# Designing a minibinder for a DUF721 domain-containing protein

A leucine sits in the middle of a hydrophobic stripe on one target helix, with charged side chains along the stripe's edges. The target is a DUF721 domain-containing protein from Candidatus Koribacter versatilis, or possibly one domain of it.

Target sequence: MPPPEAPAFRCYNRFFARLEPVMEHVRQTLQQILVDAVRRAPAEDVPLLAWPLACGTAVSEKTRALAFENGELVVQVPDAAWRVQLLALAKEYLRHLSEITGGRVERLRFVLPGEMETR

Starting binder, 66 residues with two helices: YYRRRRKKEYFKLIFNEVGGDVDEKMKEAMARMPEDISPEDRSELLRKFWEMFMEMFRNFERVFRD

Computed backbone of the complex, before any changes:
């Protein structure tokens, strides 16, 4: 987000370029604070709360963690194209989810709207 | 413990609890910066840090909104 008061301020670009490592450090630190807070939530909520941290903001805005049972986290996705894309990333998501949940999340299942109705 | 409102209350408590930790870590990050950073630039960075935190935090609200 560009700063509102300095559209013509040329040092602005040098300021952010010089501080990029600090900005990334802060992002990682804020992420860890939120991970630690999620770990203190009631045990039944932790896997559901871990999903936004594991998948990031853009994916989290389009998906919704619905349930967690027997080591499987169920996540609703908007359509079949999203399911294909997220399945391709599932190993990475599971690594993050396992790290956050202490190994409790072992599997991911992506469902379309209406598929959570029982089998 | 009791109801769906109980989950929203836990969410609020988590937010209040982590706010102090966020402030402390932002101060530590600012202390690691080069000492020639102007007061204006420091204020802008703190604003950006809080914006990053609030964006991450809003993702959790979606878990409880249903």
């Amino acid at each position: 987000m560009p700063p509102p008061e300095a559209p013509a301020f040329r040092c602005y670009n040098r300021f952010f370029a010089r501080l990029e490592p600090v900005m990334e450090h802060v992002r990682q630190t804020l992420q860890q604070i939120l991970v630690d807070a999620v770990r203190r939530a009631p045990a039944e909520d932790v896997p559901l709360l871990a999903w936004p941290l594991a998948c990031g903001t853009a994916v989290s805005e389009k998906t919704r963690a619905l349930a967690f049972e027997n080591g499987e986290l169920v996540v609703q996705v908007p359509d079949a194209a999203w399911r294909v894309q997220l399945l391709a990333l599932a190993k990475e998501y599971l690594r993050h989810l396992s790290e956050i949940t202490g190994g409790r999340v072992e599997r991911l299942r992506f469902v379309l709207p209406g598929e959570m109705e029982t089998r | 413990y009791y109801r769906r409102r109980r989950k929203k209350e836990y969410f609020k408590l988590i937010f209040n609890e982590v706010g102090g930790d966020v402030d402390e870590k932002m101060k530590e990050a600012m202390a690691r910066m080069p000492e020639d950073i102007s007061p204006e630039d420091r204020s802008e960075l703190l604003r950006k840090f809080w914006e990053m935190f609030m964006e991450m935090f809003r993702n959790f609200e979606r878990v409880f909104r249903d």

That leucine is target L30. Structures and outcomes here are all computed predictions, so real binding may differ. Each candidate makes replacements in the parent sequence, meaning the best binder so far.

## The connecting loop and second helix

Is this binder improved by P34F?

Result: It appears not; predicted binding worsens. Binder P34 lies in the loop between the helices, against target R18. With phenylalanine there, the binder cannot be placed reliably. Proline restricts the backbone, so its loss may loosen the loop.

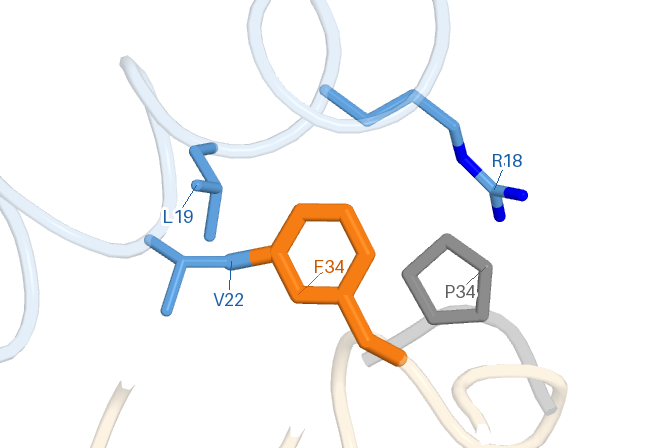
P34F beside target R18, L19 and V22, with the old side chain gray, the new one orange and target residues blue. Only one of the repeated predictions is pictured each time, with dashes for its possible hydrogen bonds; the discussion ignores those that don't recur across predictions.

Could F53Y boost binding to the target?

Result: No, it is predicted to reduce binding. Binder F53, on the second helix, rests against target L30 and L34. The candidate yields no dependable structure, but a plausible cost is burying tyrosine's hydroxyl among leucine side chains that cannot hydrogen bond to it.

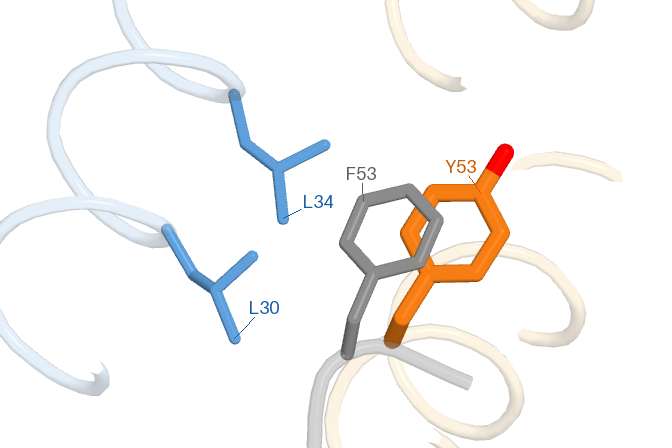
F53Y with target L30 and L34.

Is E55H better, worse or the same as the parent sequence?

Result: About the same, by prediction. Binder E55 touches target T57 from the second helix. Its negative charge may be dispensable, though the candidate's placement is too uncertain to show what histidine does. The starting binder remains the parent sequence.

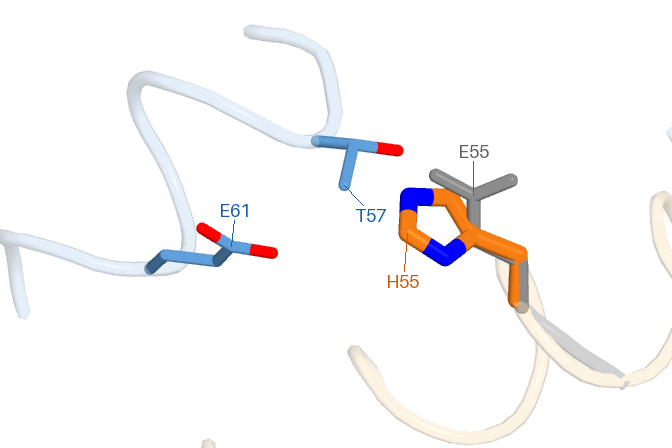
E55H with target T57 and E61.

Does V18T+F60L represent an improvement in binding?

Result: Yes, a large predicted improvement. On the binder's first helix, T18 keeps valine's contact with target I33. On the second, L60 retains phenylalanine's contacts with target L34, V38, L49 and L53 and adds P52. Leucine may fit this hydrophobic hollow better than a rigid ring, although neither replacement is tested alone. Both are carried forward.

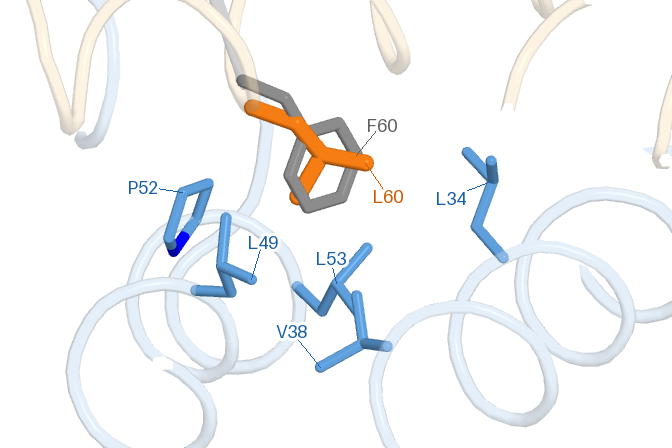
F60L among target L34, V38, L49, P52 and L53.

## The rim and the hydrophobic stripe

What binding outcome is expected for P34E+K48G relative to the parent sequence?

Result: Binding is expected to be impaired. Binder P34 grazes target R18 and L19, while binder K48 leans on target Y12. Neither new residue holds a lasting contact. Glycine may also destabilize the second helix, and new contacts from binder K7 to target D45 and binder I14 to target A37 apparently do not compensate.

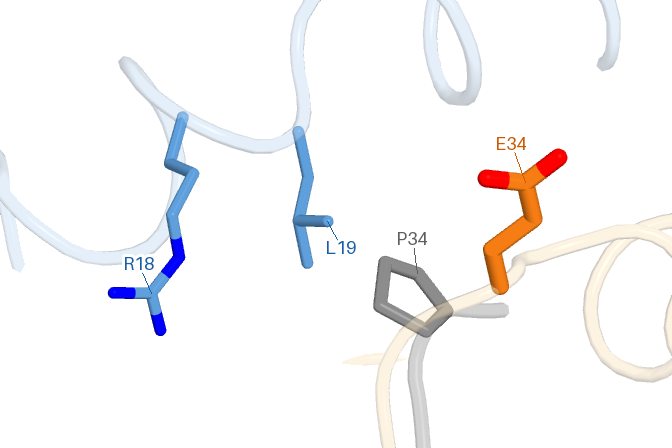
P34E with target R18 and L19.

Is E17K+M26S+R62M+F64Q a weaker or stronger partner for the target?

Result: Much weaker, the prediction suggests. In the parent sequence, binder E17 and M26 lightly touch target R40 and L30, respectively. Binder R62 meets target E61, and binder F64 covers target D45 and L49. The candidate has no trustworthy placement. Lost charge complementarity and lost hydrophobic surface are both plausible causes.

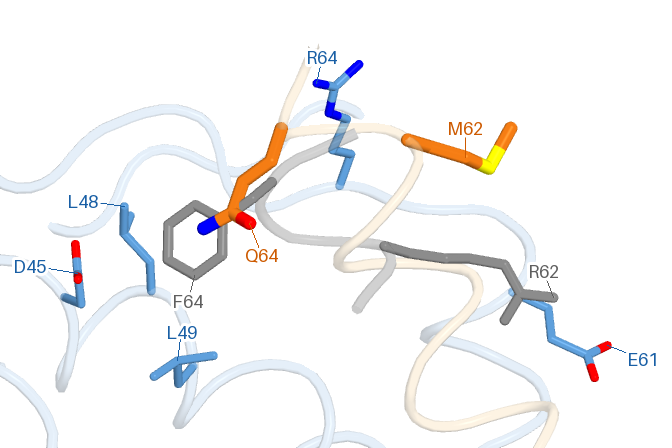
R62M+F64Q overlaid on the earlier design's pose, with target D45, L48, L49, E61 and R64.

Is this binder improved by F49Y+R65K?

Result: It appears not; predicted binding worsens sharply. Binder F49 contacts target M23 and V26, whereas tyrosine contacts V26 and L30, and binder M56 loses target R27. At the binder's tail, K65 preserves the backbone hydrogen bond to target R64. A hydroxyl on the hydrophobic stripe therefore seems the likelier problem, though it is not isolated.

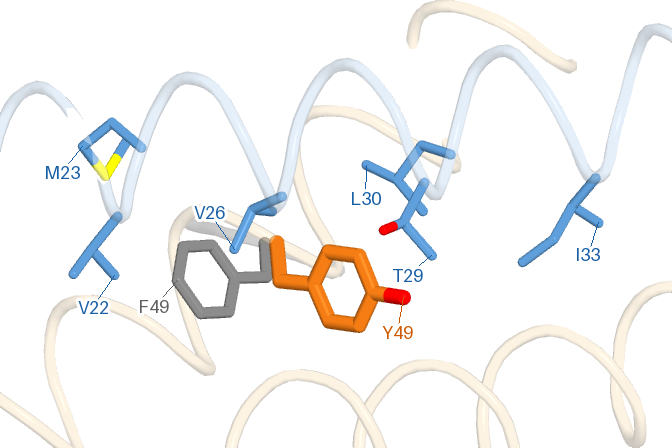
F49Y with target V22, M23, V26, T29, L30 and I33.

Could P34V+R62T boost binding to the target?

Result: No, it is expected to reduce binding. Binder V34 reaches target V22 in place of R18 and L19, while binder T62 gives up target E61 and only brushes R64. Binder N59 gains a hydrogen bond to target T57, but binder R65 comes close to the similarly charged target R64. Poorer electrostatics or the missing proline could explain the decline.

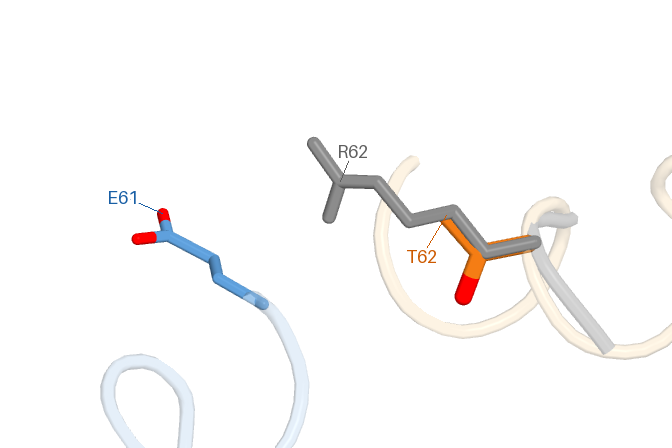
R62T with target E61.

## Both helices along the central stripe

Is K25A better, worse or the same as the parent sequence?

Result: Better, by prediction. Binder K25 lies against target T29, while alanine makes only glancing contact with target T29, L30 and I33. Elsewhere, binder E28 gains packing and a hydrogen bond with target H25, and binder R6 forms a salt bridge with target E44, although binder M33 loses target V22. A small, helix-favoring residue may let the first helix settle more comfortably. K25A is kept.

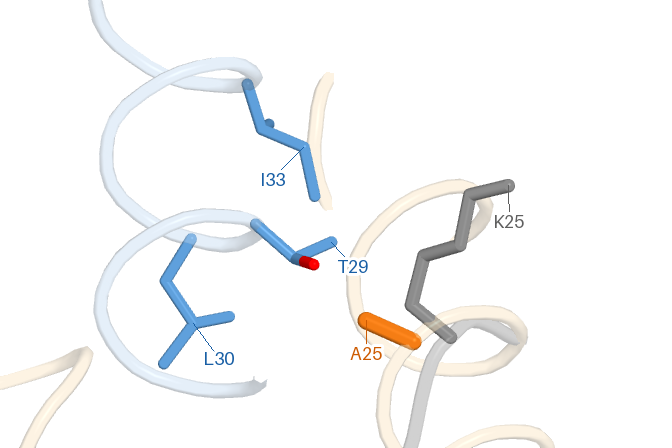
K25A with target T29, L30 and I33.

Does K7H+I14Y+D21I+M56F represent an improvement in binding?

Result: No, a large predicted regression. Binder K7 has no persistent partner in the parent sequence, but binder I14 meets target A37, binder D21 meets target I33, and binder M56 spans target R27, L30 and L34. The new aromatic rings might crowd these surfaces, but the candidate's structure is too uncertain to assign blame.

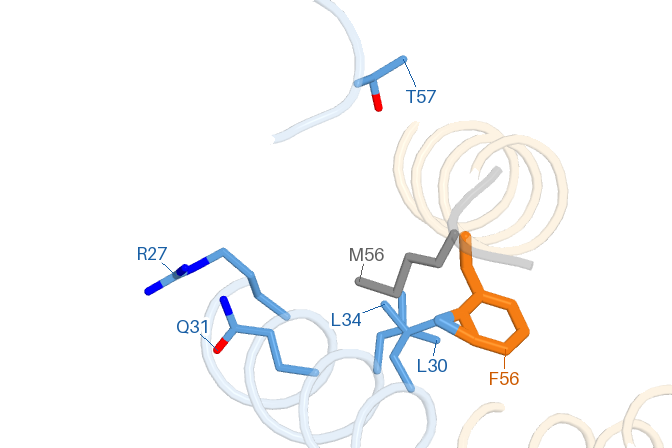
M56F with target R27, L30, Q31, L34 and T57.

What binding outcome is expected for A29I+D36N relative to the parent sequence?

Result: Binding is predicted to be much impaired. Binder A29 skims target V22 and V26, and isoleucine sits more firmly on V26. In the binder's loop, neutral N36 loses aspartate's salt bridge to target R18. Binder E28 and I37 also release target H25 and F15, respectively, while binder F49 gains target L30. The broken salt bridge is a reasonable suspect, but the replacements are not separated.

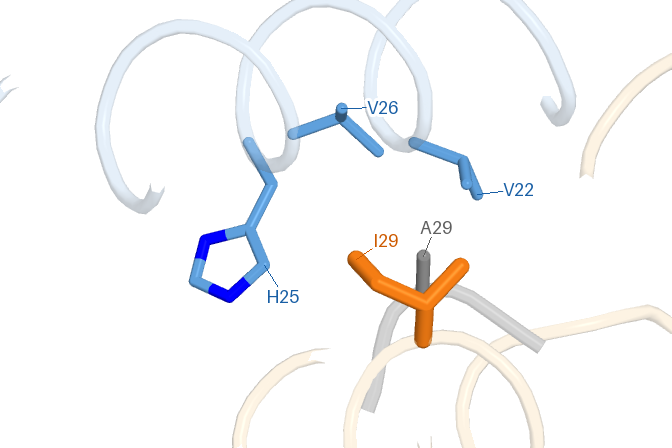
A29I with target V22, H25 and V26.

Is the M52E candidate a weaker or stronger partner for the target?

Result: Weaker, the prediction suggests. Binder M52 lies across target R27 and L30. Glutamate forms a salt bridge with R27 but leaves L30, and binder R6 loses its bridge to target E44. In this background, the new ion pair may not repay the lost hydrophobic contact.

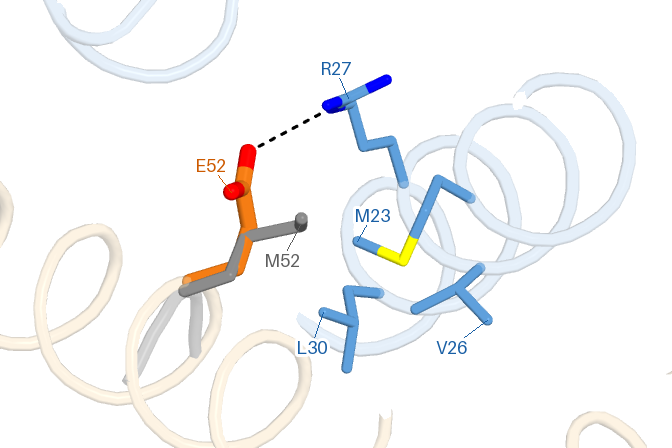
M52E with target M23, V26, R27 and L30.

Is this binder improved by P34V+F53A?

Result: It appears not; predicted binding worsens greatly. Binder P34 rests on target R18 and L19, and binder F53 on target L30 and L34. No reliable arrangement emerges for the candidate. Alanine probably leaves a gap over the leucines, while valine may disturb the loop.

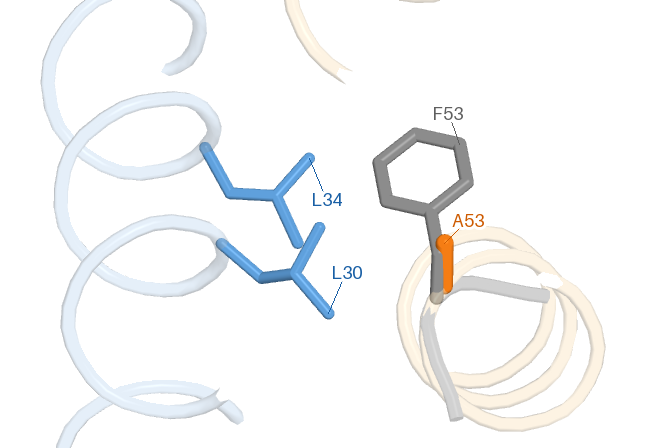
F53A with target L30 and L34.

Could I14L+A29I boost binding to the target?

Result: Yes, it is predicted to boost binding. Binder L14 keeps the contact with target A37, and binder I29 engages target H25 and V26 where alanine offered little. Binder M33, M52 and M56 gain target V22, V26 and Q31, respectively, although hydrogen bonds from binder E28 and R32 to target H25 disappear. Broader packing may outweigh that loss. A29I is evidently tolerated here, with binder D36 intact, and both replacements join the parent sequence.

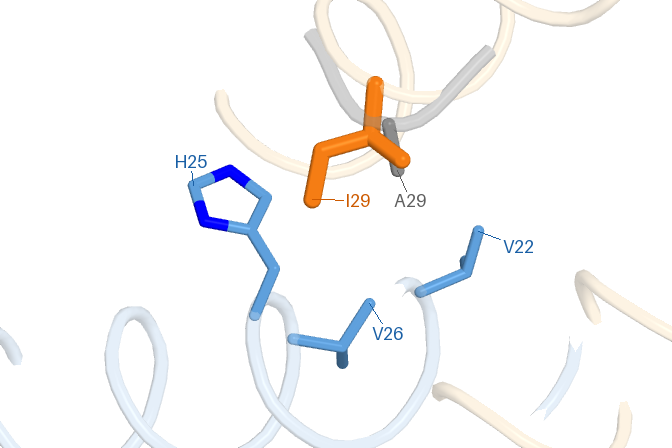
A29I with target V22, H25 and V26.

Is M52E better, worse or the same as this updated parent sequence?

Result: Far worse, by prediction. Binder M52 now spans target M23, V26, R27 and L30, and glutamate offers only a salt bridge to R27. Among other shifts, binder V22, I29 and M33 lose target L30, H25 and V22, respectively. The penalty may be larger than before because methionine has more packing to lose.

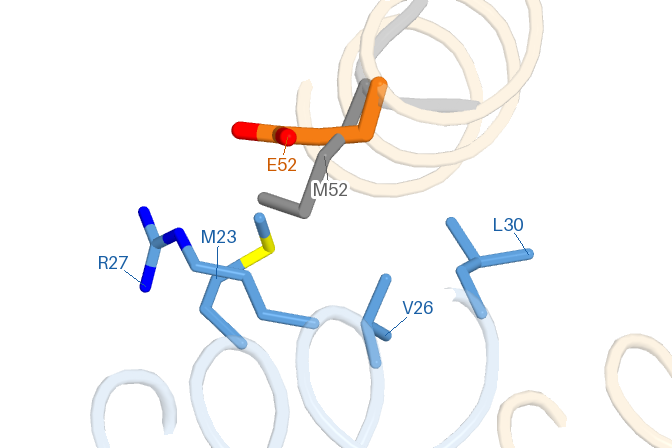
M52E with target M23, V26, R27 and L30.

## From the binder's ends to the center

Does N59L+F64L represent an improvement in binding?

Result: No, a large predicted regression. Late in the second helix, binder N59 touches target S60, and leucine adds target T57 and E61. Binder L64 keeps target D45 and L49 but loses L48. Despite some gains elsewhere, binder E17 loses its salt bridge to target R40, and binder T18 and V22 lose target I33 and L30, respectively. The pair may shift how the first helix sits.

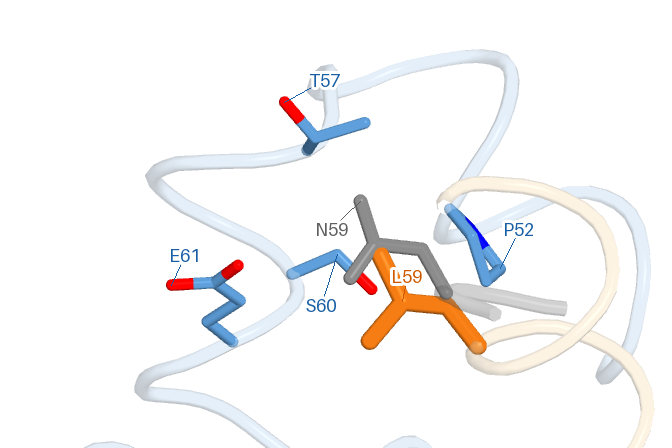
N59L with target P52, T57, S60 and E61.

What binding outcome is expected for Y1S+Y10F relative to the parent sequence?

Result: Binding is expected to be comparable. Binder position 1 has no lasting target contact with either residue. On the first helix, Y10 touches target A41, and phenylalanine extends to target P42 and L49 as well. The contacts do not explain why this brings no net gain, and the parent sequence stays as it is.

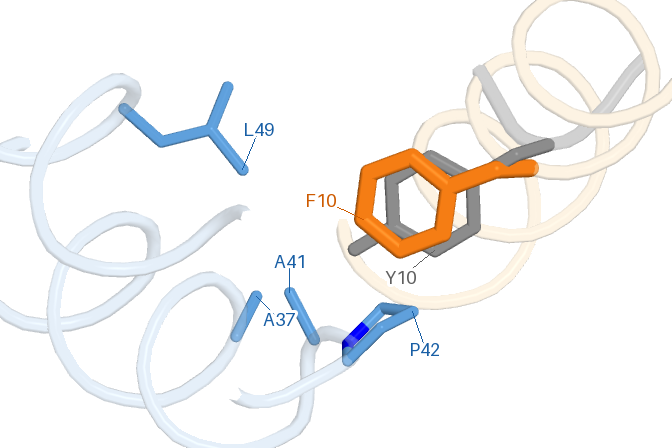
Y10F with target A37, A41, P42 and L49.

Is Y10F+V22A+M26F+M52E a weaker or stronger partner for the target?

Result: Stronger, the prediction suggests. Binder F10 again adds target P42 and L49. Binder A22 withdraws to the fringe of target L30 and I33, while binder F26 reaches L30, where methionine had no stable contact. Binder E52 gives up target M23 and V26, but this time keeps L30 while forming its salt bridge to R27. Binder K48 picks up target M23, whereas binder I29 and F53 lose target V26 and L34, respectively.

Shrinking binder position 22 may make room for the ring one turn away, and this repacking may accommodate glutamate. No single replacement can be credited, and all are kept.

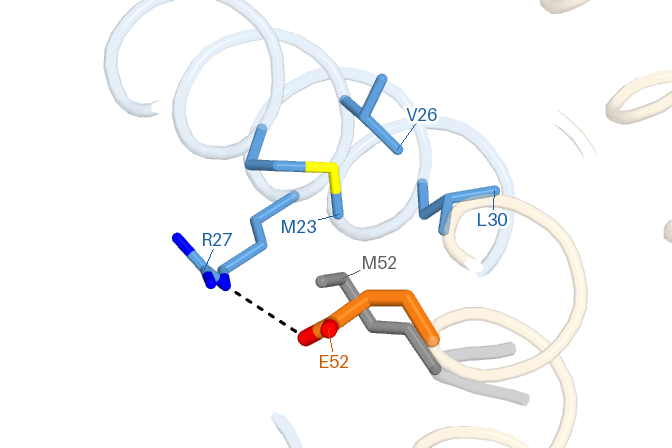
M52E with target M23, V26, R27 and L30.

## The whole interface

The best design carries Y10F+I14L+V18T+V22A+K25A+M26F+A29I+M52E+F60L. It is predicted to bind far better than the start, and its interface is modelled with confidence.

Final sequence: YYRRRRKKEFFKLLFNETGGDADEAFKEIMARMPEDISPEDRSELLRKFWEEFMEMFRNLERVFRD

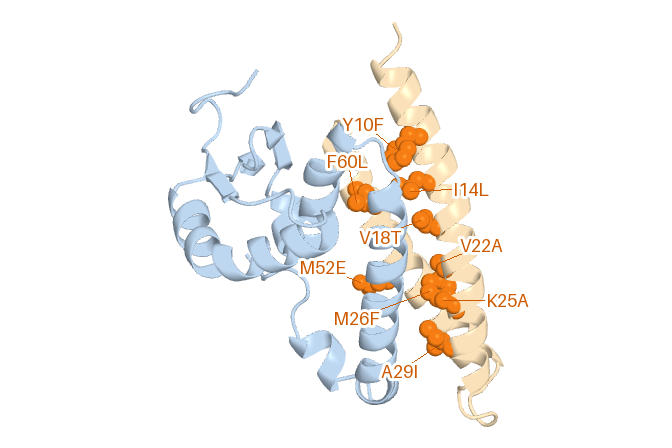
The final complex, with the target pale blue, the binder pale orange and side chains that differ from the start as orange spheres.

The predictions favor hydrophobic cover for the target stripe of M23, V26, L30 and L34, supplied by binder F26, F49, F53 and M56. Binder L60, V63 and F64 continue that cover around target L49. On the first helix, the favored combination is nonpolar F10, L14 and I29 with small residues at 18, 22 and 25.

At the rim, they favor complementary charges: binder K7, E17, R62 and D66 face target D45, R40, E61 and R64, respectively. Binder position 52 suits methionine, or glutamate in a setting where it pairs with target R27 and still reaches L30.

They disfavor tyrosine at binder position 53 and the loss of binder P34. On the less direct evidence of combined replacements, they also argue against a hydroxyl at binder position 49, alanine at 53, aromatic rings at 14 and 56, and giving up D36, R62 or F64.